Design review: a minibinder against a Rhodobacterales recombinase domain

This site asks a binder to cover aromatic and aliphatic side chains, spread over strands, loops and a helix, while accommodating the acidic groups and exposed backbone among them. Burying nonpolar surface is generally favorable, but polar groups that lose their water need new partners. The target is a resolvase/invertase-type recombinase catalytic domain-containing protein from Rhodobacterales, possibly a single domain of it, and the binder is a helical minibinder of 91 residues.

Target sequence: MSIIWGYILEAPGRPPLAKQREVMRALGVDMSEFGTCWHDKITKGSTRPRSQLTGRNDLLLAVMEGDKVVIAAPLCLGLSERDAAWLLAELAERKVEVTVNGDLDTIKPGDDHSDMLRRVASAHNVHHVRVAKAKARAKSK

Starting binder: MSELEEILELAKEVMEALTDLSHYDKTLIRMGFYRFIRGRGSREELERIIEVLEEMIDEYEGIDERIAEKARKLLAVVREKYYEVVRREAR

Structure prediction before any mutation:
């Protein structure tokens, strides 16, 4: 029996909670309180995502070979490009299928991760540029 | 609904009644039930689930007998699996 897990990351630049929940329900994640969706919310920056994303840690403890994991967008994989790449590697080692629904892409066990890693890198670069522009505007006004 | 899905739904009902458990205990029990329905579950996970269910029965019997009875039913199922694990490890 395979299980469809979800992971929601609320943090700056990520889709709103309601949007991420909509993706989870659409792809068959059990959204009940004790269902198959794990959740983190980060309101401040973090230099230690692997200790602070306890919901993500619980996801990694729960998954087993043949399971599926649903993520709403590339930015929801982690707090940085390196952090997101780490999660993808951990899920691959556990032989878990990963669907990142922002792009409707699925990574099966054994698939090459290069395209998803490029999308993760791009998403983080866009996010950082937007944050830098917003800070510059606030200072000049 | 399969027998395993019924056990999971019973576990969810029991977990909804647990109001005083730490996040760690709730997570351990939740993970334990999902692993249990897949024929897995470490001896340690099952022991903690049993302890929590026993405490819950003691807390609710005579007060909310519906909750206590659900916890007893779930405890019986978990104990059967626990004894299978203990026997297998003793070989």
């Amino acid at each position: 029996m395979s299980i469809i897990w979800g992971y929601i990351l609320e943090a700056p630049g990520r889709p709103p909670l309601a949007k991420q929940r909509e993706v989870m329900r659409a792809l068959g994640v059990d959204m009940s309180e004790f269902g198959t969706c794990w959740h983190d919310k980060i309101t401040k920056g973090s230099t230690r995502p692997r200790s602070q994303l306890t919901g993500r840690n619980d996801l990694l403890l729960a998954v087993m070979e043949g399971d599926k994991v649903v993520i709403a967008a590339p930015l929801c994989l982690g707090l940085s490009e390196r952090d997101a790449a780490w999660l993808l590697a951990e899920l691959a080692e556990r032989k878990v299928e990963v669907t990142v629904n922002g792009d409707l892409d699925t990574i099966k066990p054994g698939d090459d991760h290069s395209d998803m890693l490029r999308r993760v890198a791009s998403a983080h670069n866009v996010h950082h540029v937007r944050v830098a522009k917003a800070k510059a505007r606030a200072k000049s006004k | 609904m399969s027998e395993l899905e019924e056990i999971l739904e019973l576990a969810k009902e029991v977990m909804e009644a647990l109001t005083d458990l730490s996040h760690y205990d709730k997570t351990l029990i939740r993970m334990g039930f999902y692993r249990f329905i897949r024929g897995r579950g470490s001896r340690e996970e099952l022991e903690r689930i049993i302890e929590v269910l026993e405490e819950m029965i003691d807390e609710y019997e005579g007060i909310d007998e519906r909750i206590a009875e659900k916890a007893r039913k779930l405890l019986a199922v978990v104990r059967e699996k626990y004894y299978e694990v203990v026997r297998r490890e003793a070989r």

All structures and binding outcomes here are computational predictions, not measurements. Each trial modifies the parent sequence, meaning the best design so far, and is compared with it.

Trial 1. The mutation p.Lys12Glu reverses a charge in binder helix 1, where lysine forms a salt bridge with target Asp30. Carrying it, the binder is predicted to bind far worse than the parent sequence. No reliable bound arrangement emerges, plausibly because attraction to the aspartate becomes repulsion. The binder keeps Lys12.

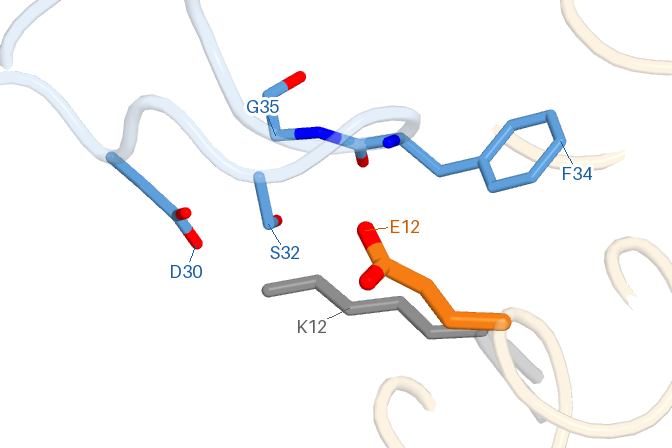
Binder p.Lys12Glu is overlaid on the parent pose near target Asp30, Ser32, Phe34 and Gly35, with the old side chain gray, the new one orange and target residues blue. The close-ups each come from a single predicted structure, whose polar contacts are dashed; the text goes by what most predictions agree on, which may be fewer bonds.

Trial 2. In binder helix 2, p.Tyr34Phe accompanies p.Arg35Lys. The tyrosine lies against target Ile3, Trp5, Gly35 and Thr36 and hydrogen-bonds to the backbone of target Phe34, while the arginine only grazes target Leu61 and Met64. With this pair, predicted binding weakens sharply, and neither mutation is kept. The new contacts are uncertain. Removing the tyrosine's hydrogen-bonding hydroxyl is a likely cause, though the two effects cannot be separated.

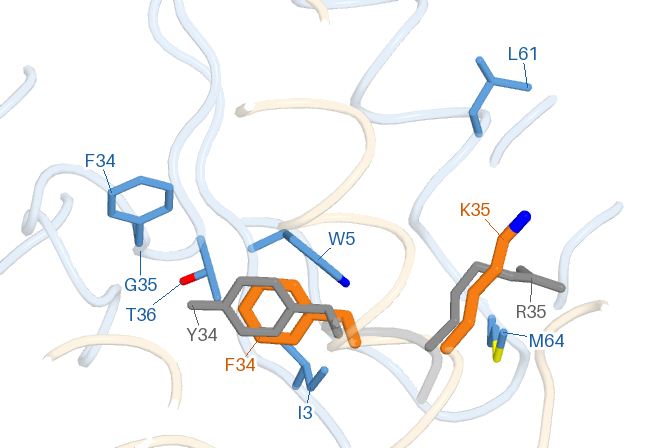
Binder p.Tyr34Phe and p.Arg35Lys appear with target Ile3, Trp5, Phe34, Leu61 and Met64.

Trial 3. Further along helix 2 come p.Ile37Val and p.Arg38Tyr. The isoleucine touches target Met1; the arginine hydrogen-bonds to that residue's backbone, rests on target Ile3 and Met64, and forms a salt bridge with target Asp67. In silico, the variant's affinity declines steeply relative to the parent sequence, which stays in place. The variant cannot be positioned with confidence. Tyrosine offers no charge to pair with the aspartate, and the shorter valine may also cost some packing.

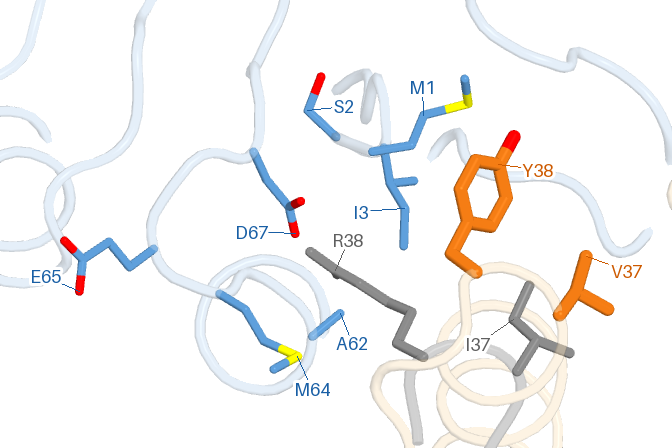
Binder p.Arg38Tyr and p.Ile37Val appear with target Met1, Ile3, Met64 and Asp67.

Trial 4. The mutation p.Glu65Pro replaces a residue in binder helix 4 that has no persistent target contact. Carrying it, the binder is expected to bind much like the parent sequence. Proline likewise makes no lasting contact, and binder Glu16 loses touch with target Phe34, which suggests that this contact contributes little. The mutation is not adopted.

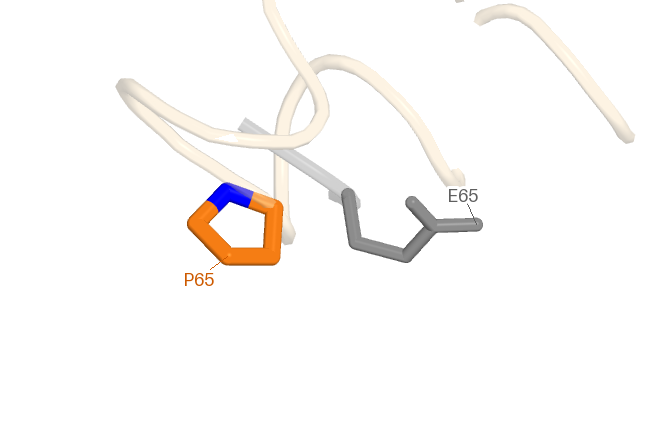
Binder p.Glu65Pro is shown with no target residue near enough to draw.

Trial 5. Here p.Glu16Met, at a helix 1 residue touching target Phe34, joins p.Tyr34Phe and p.Arg35Lys, whose original contacts are those described in trial 2. With all three, modelled binding weakens greatly, and the set is discarded. No dependable complex results. Whatever nonpolar contact methionine might offer the target's ring, it does not rescue the other two mutations.

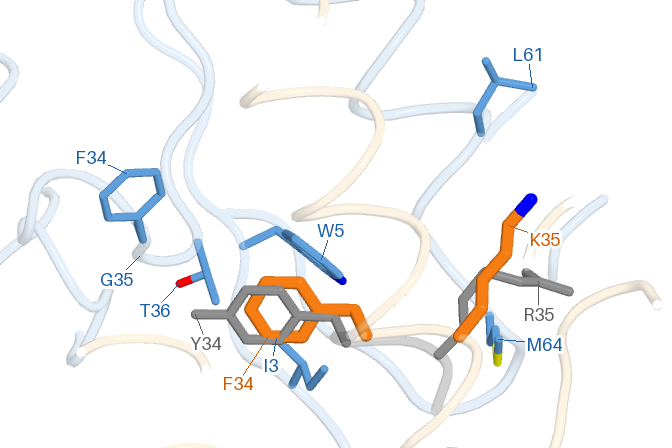
Binder p.Tyr34Phe and p.Arg35Lys are drawn beside target Ile3, Trp5, Phe34, Leu61 and Met64.

Trial 6. On its own, p.Arg38Lys changes the binder arginine that contacts target Met1, Ile3, Met64 and Asp67. In silico, affinity falls far below that of the parent sequence, so arginine stays. The bound geometry is unresolved, but positive charge alone appears insufficient. Arginine's longer reach and flat guanidinium group probably let it combine packing, hydrogen bonding and a salt bridge in a way lysine cannot.

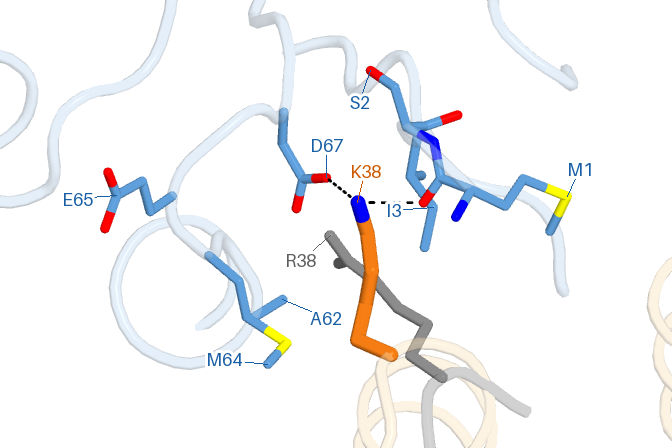
Binder p.Arg38Lys appears with target Met1, Ile3, Ala62, Met64 and Asp67.

Trial 7. This trial combines p.Leu4Gln, p.Arg30Lys and p.Arg40Lys. Binder Leu4, in helix 1, has no stable contact. Binder Arg30, in helix 2, lies against target Phe34 and Trp38 and hydrogen-bonds to the backbone of target Gly35 and Cys37, while binder Arg40 touches target Met64 from a loop. Carrying all three mutations, the binder is predicted to bind better and becomes the parent sequence. Binder Gln4 now reaches target Met1, and the lysines preserve the arginines' contacts except the bond to target Cys37. Binder Glu16 and Ile37 lose their packing against target Phe34 and Met1, respectively. The new glutamine contact may help, but no single mutation can be credited.

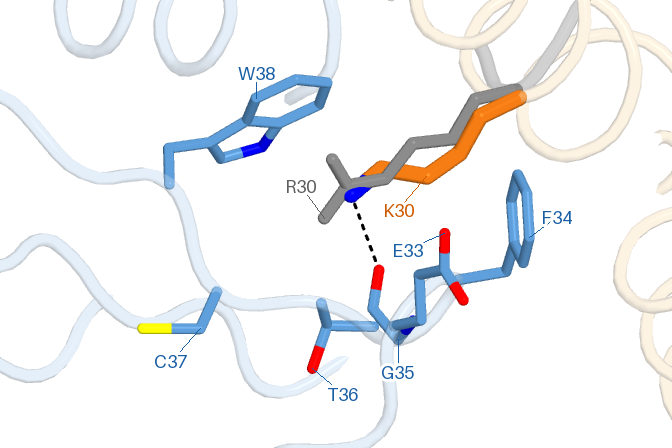
Binder p.Arg30Lys appears with target Phe34, Gly35, Cys37 and Trp38.

Trial 8. The mutation p.Met31Phe replaces a helix 2 methionine nestled among target Trp38, Asp58, Leu61 and Ala62. With it, computed binding weakens, and methionine is retained. Phenylalanine contacts only target Leu61 and Ala62, suggesting that a rigid ring fits this patch less well than an aliphatic chain.

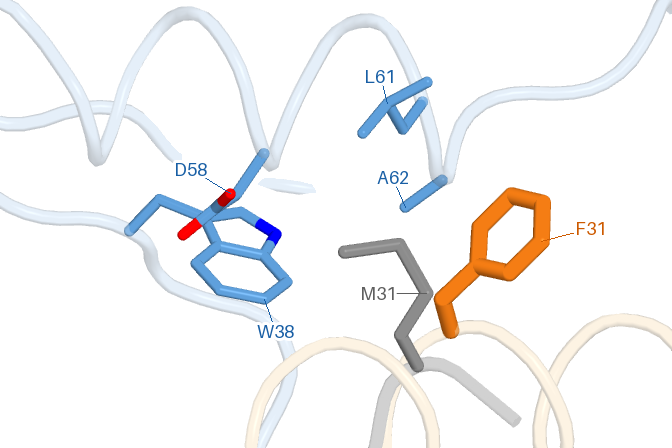
Binder p.Met31Phe appears with target Trp38, Asp58, Leu61 and Ala62.

Trial 9. Three basic binder residues become aromatic through p.Arg35Tyr, p.Arg38Trp and p.Lys40Tyr. In the parent sequence, the first hydrogen-bonds to the backbone of target Leu61, the second engages target Met1, Ile3, Met64 and Asp67, and the third touches target Met64. In silico, affinity drops sharply, and the set is rejected. No clear binding mode remains. Added ring surface apparently cannot replace the polar interactions, and crowding may contribute.

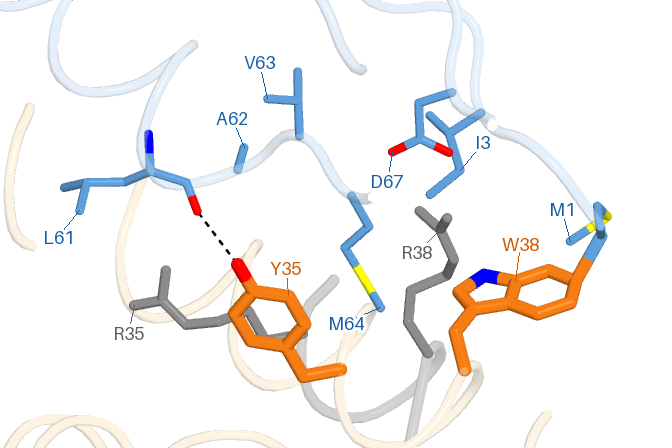
Binder p.Arg38Trp and p.Arg35Tyr appear with target Met1, Ile3, Leu61, Met64 and Asp67.

Trial 10. The mutations p.Lys12Gly, p.Ile37Val and p.Arg38Gln alter the binder's salt-bridge partners for target Asp30 and Asp67, plus an isoleucine that now only brushes target Met1. Carrying them, the binder is predicted to bind far worse than the parent sequence, and none is kept. Its placement is uncertain. Losing both salt bridges is a reasonable explanation, and glycine may also destabilize helix 1.

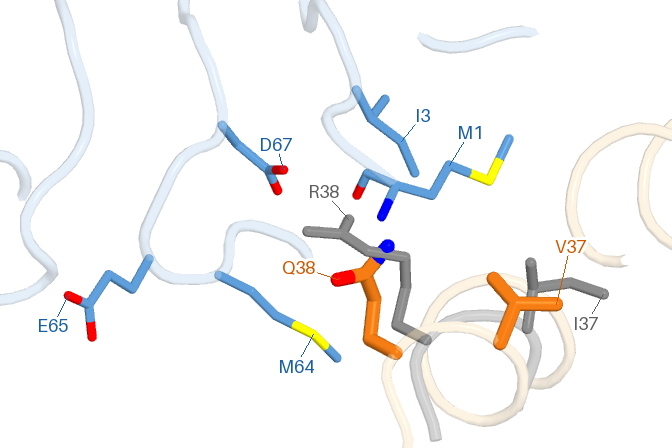
Binder p.Arg38Gln and p.Ile37Val are overlaid on the parent pose near target Met1, Ile3, Met64 and Asp67.

Trial 11. In helix 2, p.Asp25Glu changes a residue without lasting target contact, while p.Tyr34His changes the tyrosine lying against target Ile3 and Trp5 and bonded to the backbone of target Phe34. With both, predicted binding weakens greatly, and the parent sequence stands. New contacts cannot be assigned. Histidine can hydrogen-bond, but may be too short to stand in for tyrosine; an effect of the glutamate is not excluded.

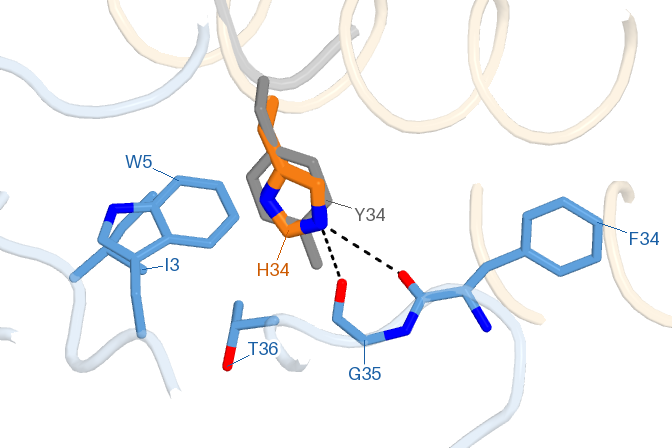
Binder p.Tyr34His appears with target Ile3, Trp5, Phe34, Gly35 and Thr36.

Trial 12. The mutations p.Lys12Leu and p.Lys26Leu replace two binder lysines. The first pairs with target Asp30; the second, in helix 2, pairs with target Glu33 and touches target Phe34. In silico, affinity declines steeply relative to the parent sequence, so both lysines stay. No trustworthy pose is found. This acidic target loop probably needs countercharges, which leucine cannot supply.

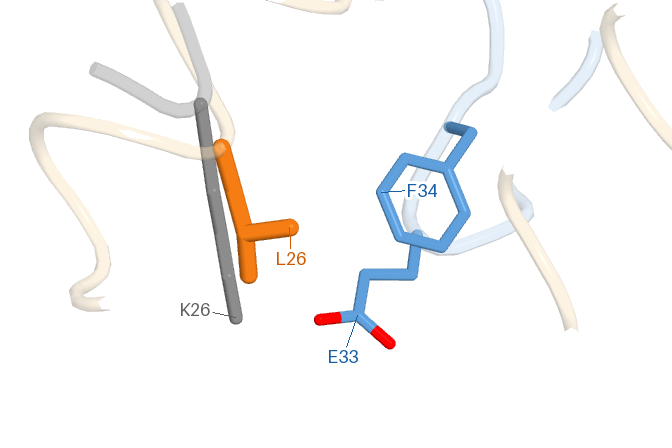
Binder p.Lys26Leu appears with target Glu33 and Phe34.

Trial 13. Here p.Met31Ile changes the methionine contacting target Trp38, Asp58, Leu61 and Ala62, and p.Val86Ile changes a helix 4 residue with no regular target contact. Carrying both, the binder is predicted to bind better and becomes the parent sequence. Binder Ile31 rests on target Trp38 and Leu61, while binder Ile86 stays out of the interface. Binder Thr27 gains contact with target Asp58, binder Phe33 with target Phe34, and binder Lys30 bonds to the backbone of target Glu33. Meanwhile binder Lys26 leaves target Phe34, and binder Arg38 loses its hydrogen bond to target Met1. The compact, branched side chain at position 31 may let helix 2 settle more favorably, though neither mutation is tested alone.

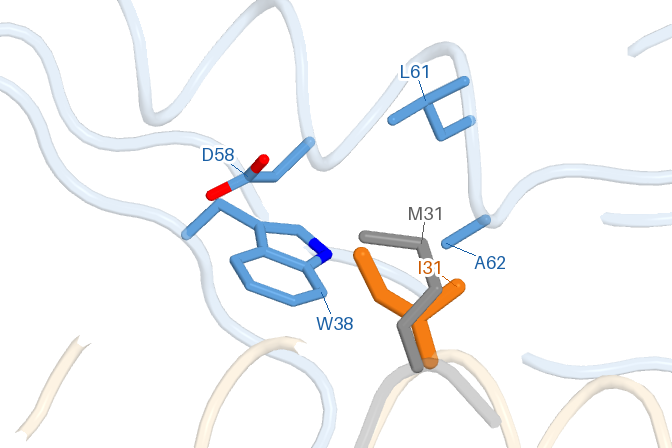
Binder p.Met31Ile appears with target Trp38, Asp58, Leu61 and Ala62.

Trial 14. The mutations p.Lys12Arg and p.Lys30Arg both preserve charge. Binder Lys12 contacts target Asp30 and Phe34; binder Lys30 lies against target Phe34 and Trp38 and bonds to the backbone of target Glu33 and Gly35. With the arginines, modelled binding weakens, and neither is adopted. Binder Arg12 keeps the salt bridge but loses the ring contact, and binder Arg30 trades the bond to target Glu33 for one to target Cys37. Binder Tyr34 gains contact with target Gly35, but binder Gln4, Glu5 and Leu8 all lose target Met1. The bulkier side chains may shift helix 1 away from its packing partners.

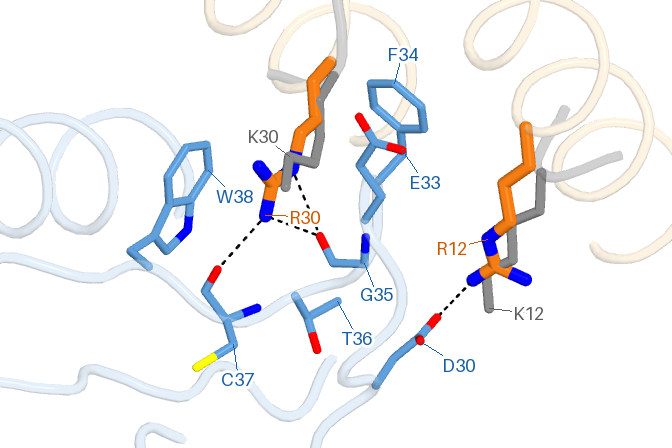
Binder p.Lys30Arg and p.Lys12Arg appear with target Asp30, Glu33, Phe34, Gly35, Cys37 and Trp38.

Trial 15. This trial combines p.Ala11Phe, p.Ile31Trp and p.Arg38Glu. The helix 1 alanine skims target Phe34, and the isoleucine meets target Trp38 and Leu61. The arginine touches target Met1, Ile3 and Met64, bonds to the backbone of target Ala62 and pairs with target Asp67. In silico, affinity falls far below that of the parent sequence, and the set is dropped. The interface cannot be modelled reliably. Repulsion from the aspartate and crowding by either new ring are all plausible causes.

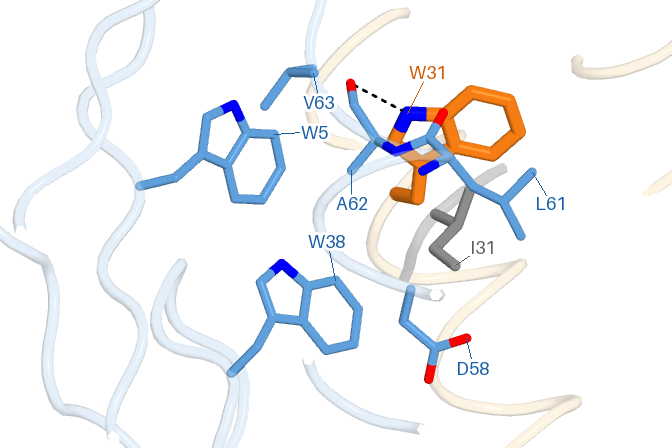
Binder p.Ile31Trp appears with target Trp5, Trp38, Asp58, Leu61 and Ala62.

Trial 16. The mutation p.Thr27Ala trims a helix 2 residue touching target Trp38 and Asp58. Carrying it, the binder is predicted to bind better and becomes the parent sequence. Alanine keeps only the tryptophan contact, and binder Glu5 loses target Met1, so the contacts do not explain the gain. Alanine's greater helix propensity, or removal of a hydroxyl beside a nonpolar ring, might.

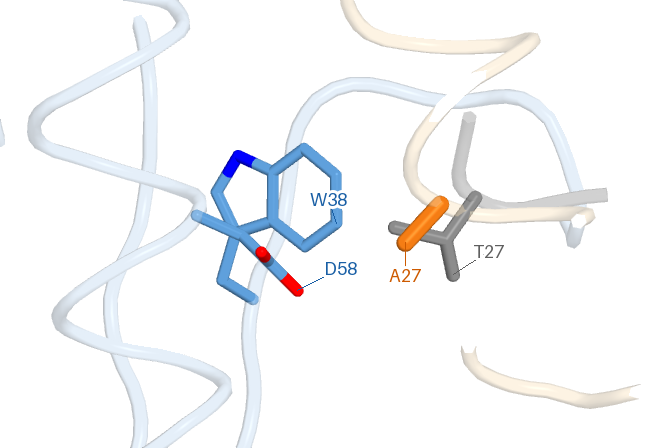
Binder p.Thr27Ala appears with target Trp38 and Asp58.

Trial 17. The mutations p.Phe33Ile and p.Tyr34Lys remove neighboring rings from helix 2. Both rings touch target Phe34; the tyrosine also bonds to its backbone and covers target Ile3, Trp5 and Thr36. With this pair, predicted binding weakens greatly, and neither mutation is kept. No convincing complex emerges, probably because the replacements cannot reproduce the aromatic packing and hydrogen-bond geometry.

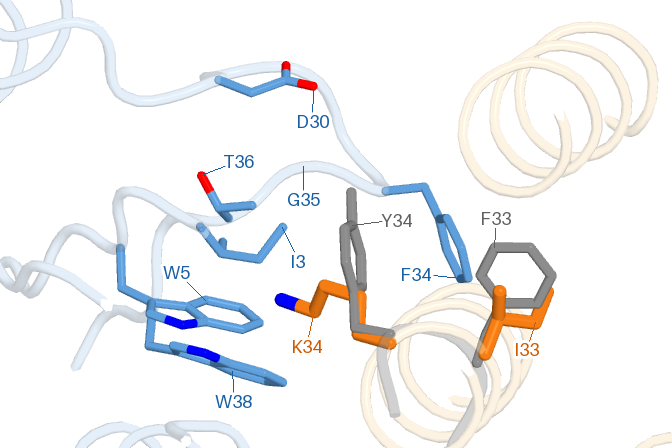
Binder p.Tyr34Lys and p.Phe33Ile are overlaid on the parent pose near target Ile3, Trp5, Phe34 and Thr36.

The best design is that of trial 16, carrying p.Leu4Gln, p.Thr27Ala, p.Arg30Lys, p.Met31Ile, p.Arg40Lys and p.Val86Ile. It is predicted to bind far better than the starting binder, and its interface is modelled with confidence.

Final binder: MSEQEEILELAKEVMEALTDLSHYDKALIKIGFYRFIRGKGSREELERIIEVLEEMIDEYEGIDERIAEKARKLLAVVREKYYEVIRREAR

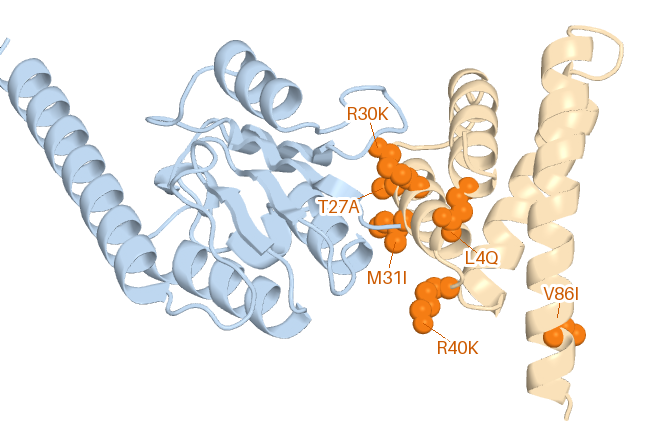
The whole final complex shows the target in pale blue and the binder in pale orange, with side chains that differ from the start as orange spheres.

The predictions favor an interface carried by binder helix 2. Binder Arg38 pairs with target Asp67, bonds to the backbone of target Ala62 and covers nearby nonpolar residues, and even lysine does not replace it. Binder Tyr34 combines packing against target Ile3 and Trp5 with a backbone hydrogen bond. Every variant lacking it fares far worse, although each also carries other mutations. At the target's acidic loop, the favored design places binder Lys12 against target Asp30, binder Lys26 against target Glu33, and binder Lys30 along the backbone and neighboring rings. Of these three positions, only 12 is tested alone.

Near target Trp38, the predictions favor modest nonpolar side chains: alanine at binder position 27 and an aliphatic residue such as isoleucine at 31. Binder Gln4 and Lys40 supply contacts with target Met1 and Met64, though their individual value is unknown. The changes to avoid are removing or reversing the positive charges that face the target's acids, replacing binder Tyr34 or Arg38, putting an aromatic ring at binder position 31, and using arginine at binder positions 12 and 30 together.